Researcher: The binder covers a largely helical patch of aromatic and basic side chains on a post-transcriptional regulator from Enterococcus, possibly one domain of the full protein.

The target is: MKWWEKWYYGKPLNEKLQEFHQQGYEQITKRELWEYCQWLWPKKKVTKKAEKRRLLRIVAVYDFFDYQQIQIRTHQEELSELEDFSDLF

The starting binder is: PSKSEIKSIIQKIVDLYDQLSDDDAKETQAEADKLLKQAKDEESYYNALKKIARIFERKIEERKKANQ

Predicted starting complex, target first:
């Protein structure tokens, strides 16, 4: 993470991570949450840094886990194209 | 400079950065990065941070005048 990203997003990122930990999800890492943001911002078509920061502050843990399940399933689909898993979708 | 002064100027820079448009922030990043890379001790680091703050302040003022 660049020095300005560390300064600009670091505090709200840490605050959100602590929120998730207090909800009982201490296994979630800062790296995982940051990677989620980098996926989420383009998907929501958010390009302005202030809007990115605002969106980060309202992220819910359920949305984070939905993302992780999508990434696991997508990865499995890429591996299974040679095995024909079409009946599972 | 004290640890408190360094933290304060960093927070000021973050607040100023938030006021910059994305384009203005991008335009200033190279000079700001250059200033930080030139710093060799805590005093020169603090002076670099002060210069970065002034760069951001000037860019914000320029934008205000352009939007009249």
């Amino acid at each position: 993470m660049k020095w300005w990203e560390k300064w600009y997003y670091g505090k709200p990122l840490n605050e959100k991570l602590q929120e998730f930990h207090q909800q009982g999800y201490e296994q979630i890492t800062k790296r995982e949450l940051w990677e989620y943001c980098q996926w989420l911002w383009p998907k929501k078509k958010v390009t302005k840094k202030a809007e990115k920061r605002r969106l980060l502050r309202i992220v819910a843990v359920y949305d984070f886990f939905d993302y992780q399940q999508i990434q696991i399933r997508t990865h499995q689909e890429e591996l299974s194209e040679l095995e024909d898993f079409s009946d599972l979708f | 400079p004290s640890k408190s002064e360094i933290k304060s100027i960093i927070q000021k820079i973050v607040d100023l950065y938030d006021q910059l448009s994305d384009d203005d922030a991008k335009e200033t990043q190279a000079e700001a990065d250059k200033l930080l890379k030139q710093a060799k001790d805590e005093e020169s680091y603090y002076n670099a941070l002060k210069k970065i703050a002034r760069i951001f302040e000037r860019k914000i003022e320029e934008r205000k005048k352009a939007n009249q």

How do they meet?

Modeller: All structures and outcomes here are computed predictions, not laboratory measurements. The target presents W3, W4, W7, Y8 and K11 on one helical stretch, T47 and K48 in a loop, and K49, A50 and R53 on another helix. The binder's three helices cover the aromatic rings, while the region around its first loop meets K48 and K49. Each step is compared with the working design, the best so far.

Researcher: What does V14E+L20M+A32T do?

Modeller: Predicted affinity falls sharply, and no reliable pose emerges. In the starting binder, V14 rests on the target's W7 and Y8, L20 makes a backbone hydrogen bond to its K49, and A32 touches its W3. A charge against aromatic rings could be costly, but the three substitutions cannot be separated.

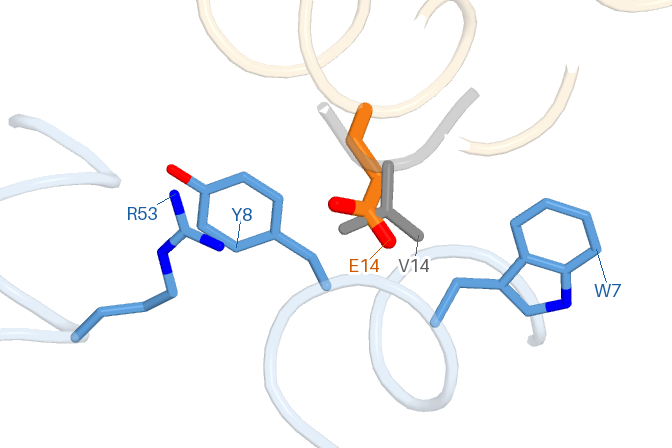
V14E beside the target's W7, Y8 and R53, with the old side chain gray, the new one orange and target residues blue. Only one of the repeated predictions is pictured each time, with dashes for its possible hydrogen bonds; the discussion ignores those that don't recur across predictions.

Researcher: And A32G alone, in the second helix?

Modeller: It ranks worse. Alanine's methyl group lies against the target's W3, which glycine hardly reaches. Binder D33 now leans on W3 and D18 gains a backbone hydrogen bond to the target's K49, but these apparently do not compensate. Glycine's flexibility may also weaken the helix.

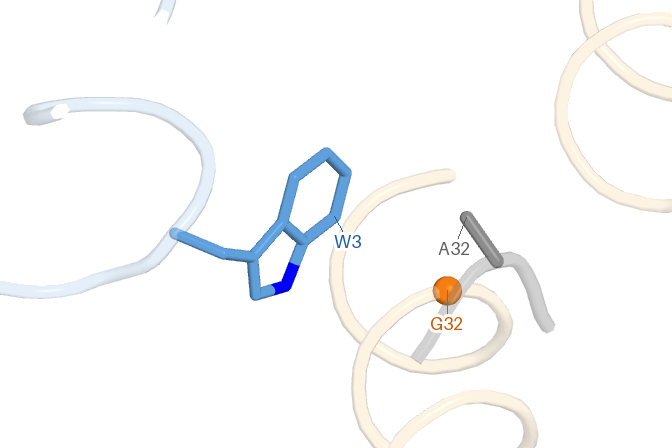
A32G near the target's W3.

Researcher: How does I13M+L20D+Y45S fare?

Modeller: It underperforms badly in silico, with no dependable placement on the target. Binder I13 packs against the target's W7, Y45 grazes the same ring, and L20 bonds through its backbone to the target's K49. Disturbing the surroundings of W7 or the binder's loop could each explain the loss.

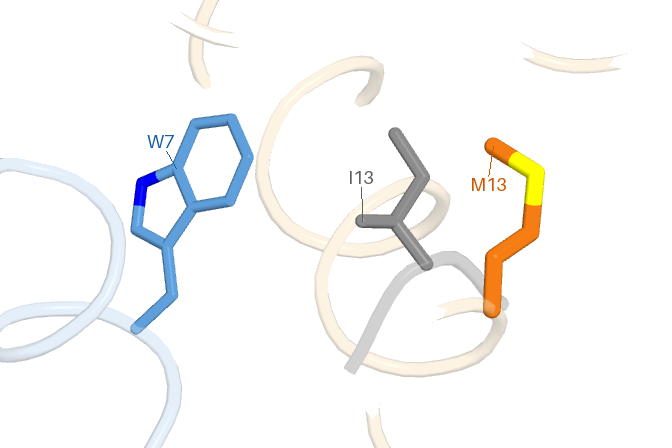
I13M by the target's W7, with the variant superimposed on the earlier pose.

Researcher: What about Y17A, in the first helix?

Modeller: Predicted affinity decreases greatly, and the pose becomes uncertain. The tyrosine lies against the target's Y8 and K49 and makes a backbone hydrogen bond to K49. Alanine keeps its backbone atoms, so the likely loss is the side chain that links the aromatic and basic parts of the site.

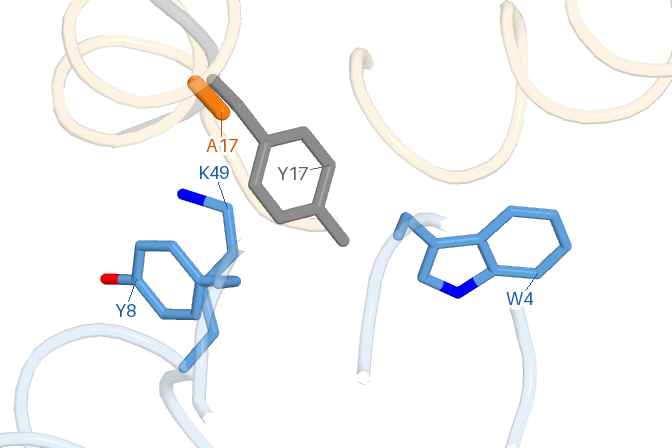
Y17A with the target's W4, Y8 and K49, overlaid on the earlier pose.

Researcher: What happens with A32G+L49A+I55L?

Modeller: It ranks better and becomes the working design. Binder G32 and A49 only brush the target's W3 and W7 respectively, and position 55 has no persistent target contact before or after. The gains lie elsewhere: binder D18 forms a salt bridge with the target's R53, Q29 makes a backbone hydrogen bond to W3, and L36 reaches W7. Smaller side chains may let the rings settle differently. Since A32G alone is unfavorable, context matters, and no single substitution can take the credit.

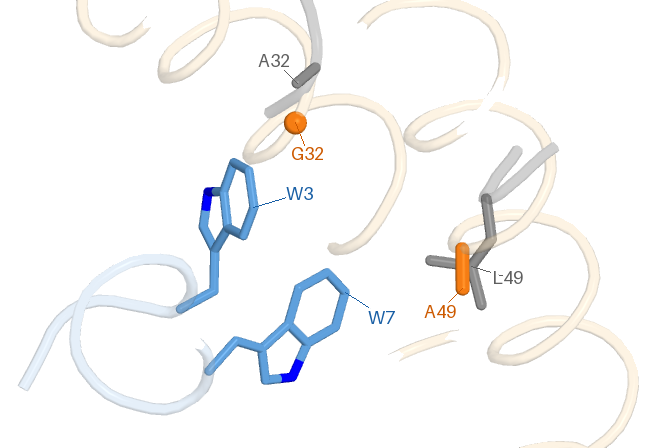
A32G and L49A beside the target's W3 and W7.

Researcher: From that design, what does F56K do in the third helix?

Modeller: It is predicted to be strongly deleterious, leaving no trustworthy pose. Phenylalanine gives the target's W3 a broad nonpolar surface to rest on. Lysine replaces that with a flexible, charged chain, which probably suits neither the tryptophan nor the binder's own packing.

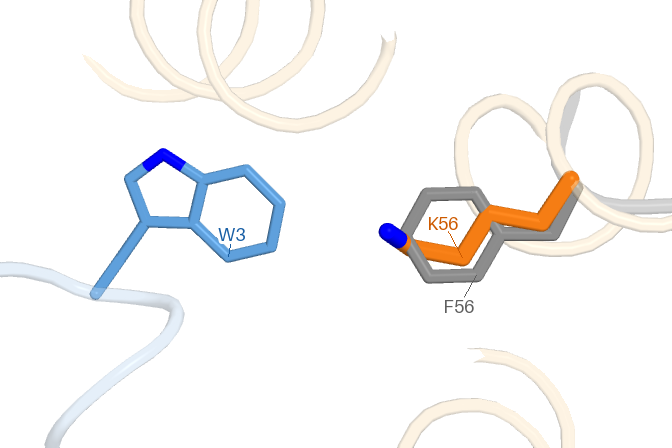
F56K near the target's W3, with the variant placed on the earlier pose.

Researcher: And L36M, in the second helix?

Modeller: That is predicted to be neutral, so L36 stays. Methionine packs on the target's W3 and W7 just as leucine does, although binder Q29 loses its backbone hydrogen bond to W3. Either nonpolar chain seems able to fill this space.

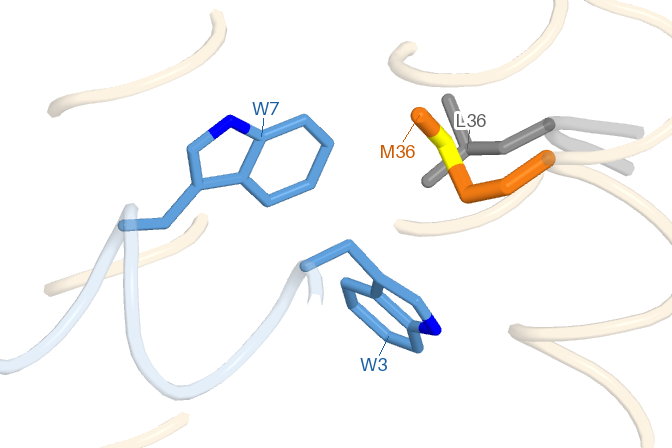
L36M with the target's W3 and W7.

Researcher: How does D22H+Q29N+L36Q compare?

Modeller: It ranks far worse, and the complex has no convincing arrangement. In the working design, D22 touches the target's K48 and hydrogen-bonds to the backbone of its K49, Q29 meets W3 and W4, and L36 packs on W3 and W7. The variant removes a negative charge near lysines, shortens one side chain and puts a polar amide against tryptophans. Any of these could contribute.

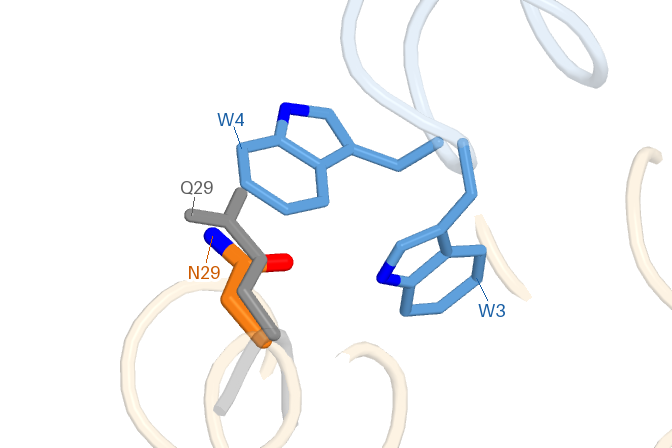
Q29N by the target's W3 and W4, superimposed on the earlier pose.

Researcher: What about I10W, in the first helix?

Modeller: Predicted affinity drops steeply, with no well-defined pose. Binder I10 sits against the target's W7. Tryptophan is also hydrophobic, but its large, rigid ring system probably cannot fit where isoleucine does.

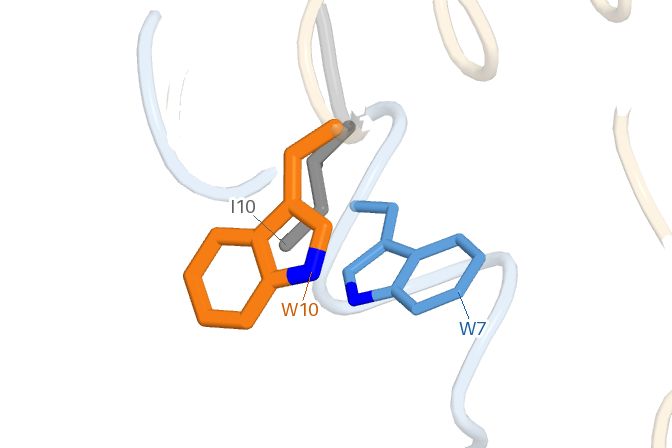
I10W beside the target's W7, overlaid on the earlier pose.

Researcher: And I10V at the same position?

Modeller: It underperforms in silico. Valine still contacts the target's W7, but is one carbon smaller and presumably fills the space less completely. Together with I10W, this suggests a close size requirement, so I10 is retained.

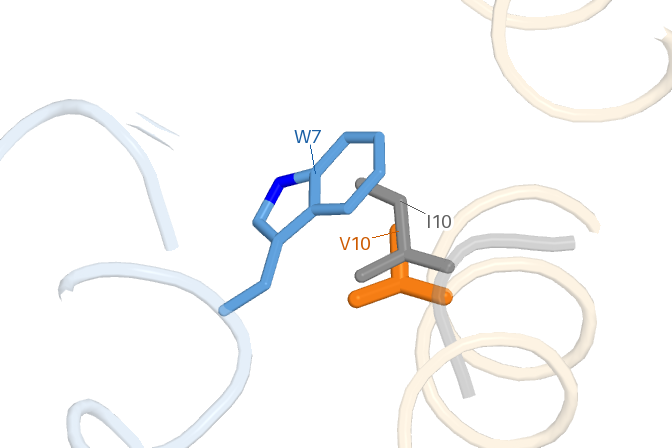
I10V next to the target's W7.

Researcher: What does D18E change?

Modeller: Predicted affinity is essentially unchanged, and D18 stays. Both acids pack on the target's Y8 and hydrogen-bond to it. The longer glutamate gives up the salt bridge with the target's R53 and gains a backbone hydrogen bond to its K49, apparently an even trade.

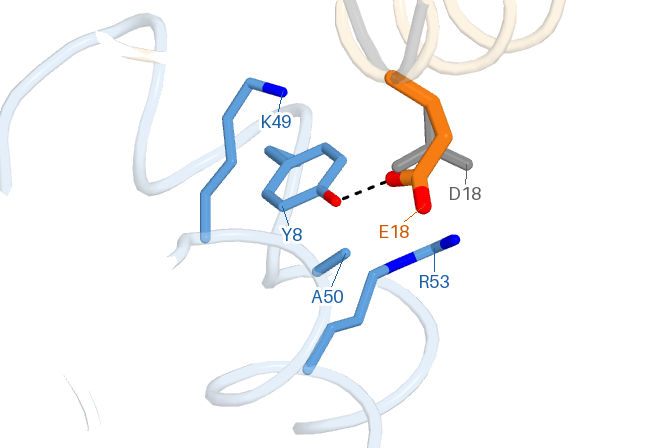
D18E among the target's Y8, K49, A50 and R53.

Researcher: How about Q29I, in the second helix?

Modeller: Predicted affinity increases, and I29 joins the working design. Glutamine packs on the target's W4 and makes a backbone hydrogen bond to W3, whereas isoleucine packs on both. A branched hydrocarbon plausibly suits these rings better than an amide. Binder D22 also gains a salt bridge with the target's K49, while losing its contact with K48 and its hydrogen bond to the K49 backbone. Binder Y17 loses a contact with W4.

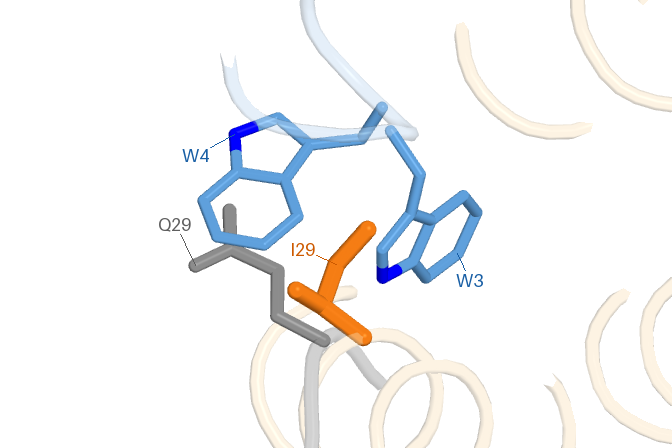
Q29I beside the target's W3 and W4.

Researcher: And I52S, in the third helix?

Modeller: The variant ranks much worse. Binder I52 lies against both W3 and W7 of the target, while serine keeps no lasting contact. A small polar group probably leaves a gap where the rings need nonpolar support.

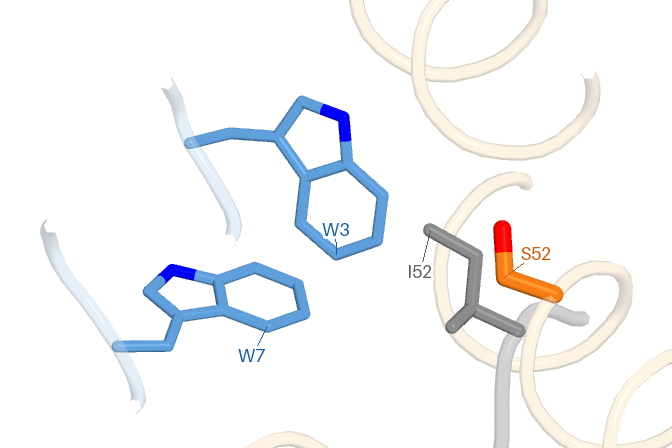
I52S with the target's W3 and W7.

Researcher: What does D33M do, in the second helix?

Modeller: Predicted affinity falls a long way. Aspartate only skims the target's W3 in the working design, and methionine packs against it, so the contacts do not explain the result. Aspartate does hydrogen-bond to W3 in the starting complex, hinting that a polar group belongs here.

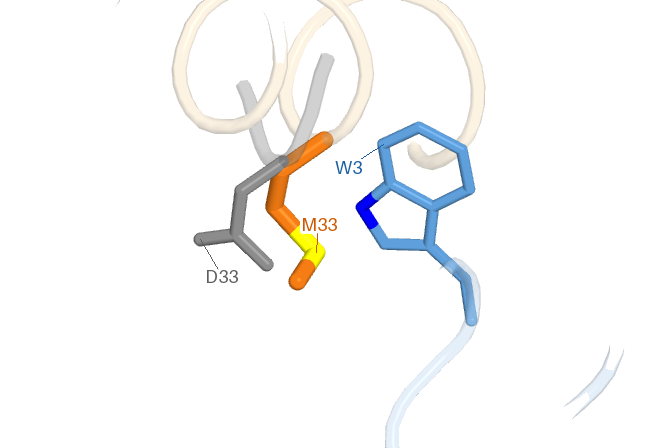
D33M near the target's W3.

Researcher: And I60V, along the third helix?

Modeller: It ranks about the same, so I60 remains. Neither side chain makes sustained contact with the target, which fits a small change away from the interface having little effect.

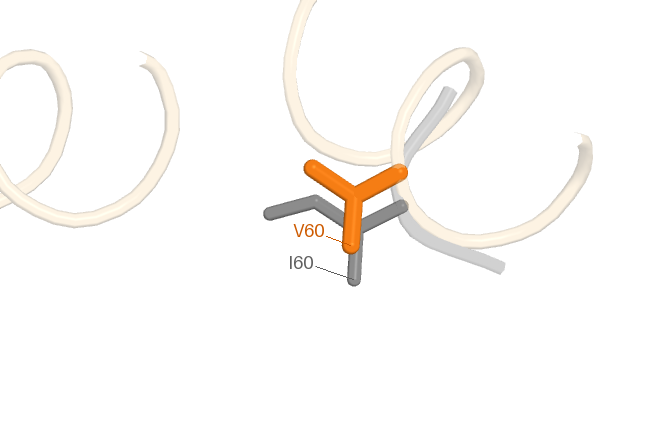
I60V, with no target residue close enough to be drawn.

Researcher: What comes of I10L+I13L+A49F?

Modeller: The combination is predicted to be highly deleterious. Both leucines still touch the target's W7, as the isoleucines do, but binder F49 loses even alanine's faint contact with it. Binder L36 and Y45 also lose their packing on W7, and Y45 its hydrogen bond. New contacts from binder Y17 to W4 and W7, and from D33 to W3, do not make up for this. Crowding by phenylalanine is one possibility, though the reshaped neighbors could matter too.

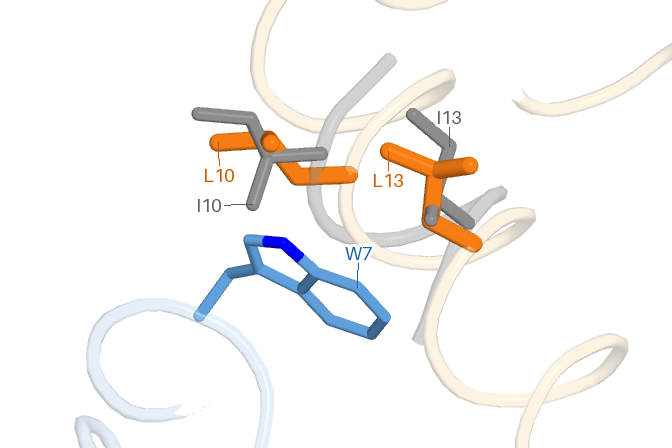
I10L and I13L beside the target's W7.

Researcher: Back in the first helix, what about Y17E?

Modeller: Predicted affinity decreases drastically, and no credible pose remains. Tyrosine's packing on the target's Y8 and K49 gives way to a carboxylate. An acid might seem a good partner for lysine, but much of lysine's side chain is hydrocarbon. As with Y17A, the missing nonpolar bulk is a likely cause.

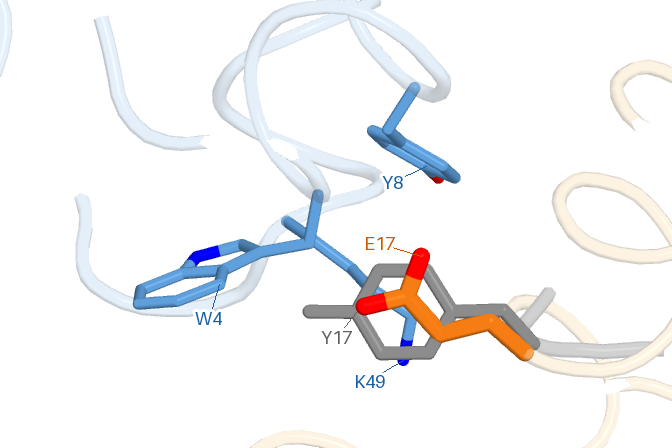
Y17E with the target's W4, Y8 and K49, placed on the earlier pose.

Researcher: And Y17M?

Modeller: It outperforms the working design in silico and is carried forward. Methionine preserves the packing on the target's Y8 and K49 and the backbone hydrogen bond to K49, and also reaches W4. Binder D22 regains its contact with the target's K48 and its bond to the K49 backbone. Binder A49 now packs on W7, while V14 leaves that ring. Position 17 seems to need a substantial hydrophobic side chain, which need not be aromatic.

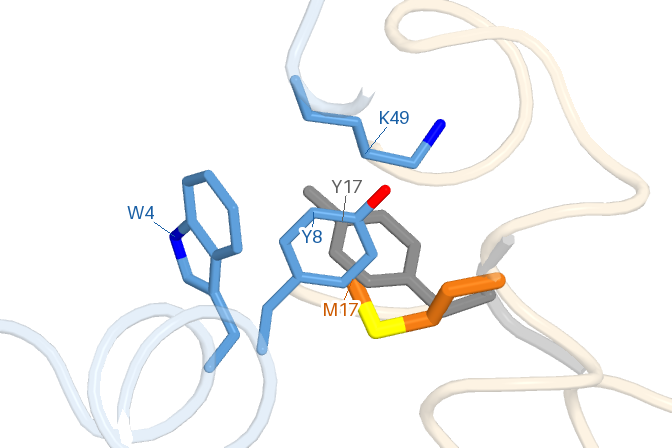
Y17M among the target's W4, Y8 and K49.

Researcher: Which design is best overall?

Modeller: The one carrying Y17M+Q29I+A32G+L49A+I55L. It ranks far better than the start, and its interface is predicted with confidence.

Its sequence is: PSKSEIKSIIQKIVDLMDQLSDDDAKETIAEGDKLLKQAKDEESYYNAAKKIARLFERKIEERKKANQ

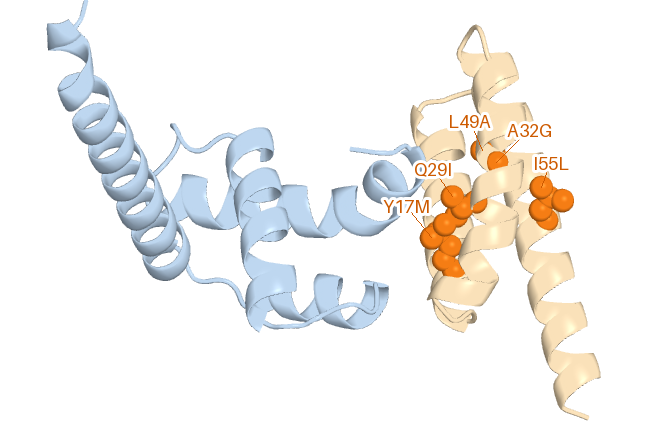
The whole final complex, with the target pale blue, the binder pale orange and side chains that differ from the start as orange spheres.

Researcher: So what does this target want from a binder?

Modeller: The predictions favor well-fitted nonpolar side chains around the target's tryptophans. Binder I10 and I13 meet W7, I29 covers W3 and W4, and I52 and leucine or methionine at 36 touch both W3 and W7. Binder M17 joins W4 and Y8 to the target's K49, and V14 supports Y8. Alanine at binder position 49 and glycine at 32 are favored only as part of their combination with L55.

The favored designs also keep specific polar contacts: an acid at binder position 18 for the target's Y8, D22 for its lysines, the L20 backbone for its K49, and hydrogen bonds from D33 to W3 and Y45 to W7.

The predictions argue against alanine or glutamate at binder position 17, serine at 52, lysine at 56, and either tryptophan or valine at 10. They also disfavor methionine at 33, so added hydrophobic contact seems to help only where shape and local chemistry suit it.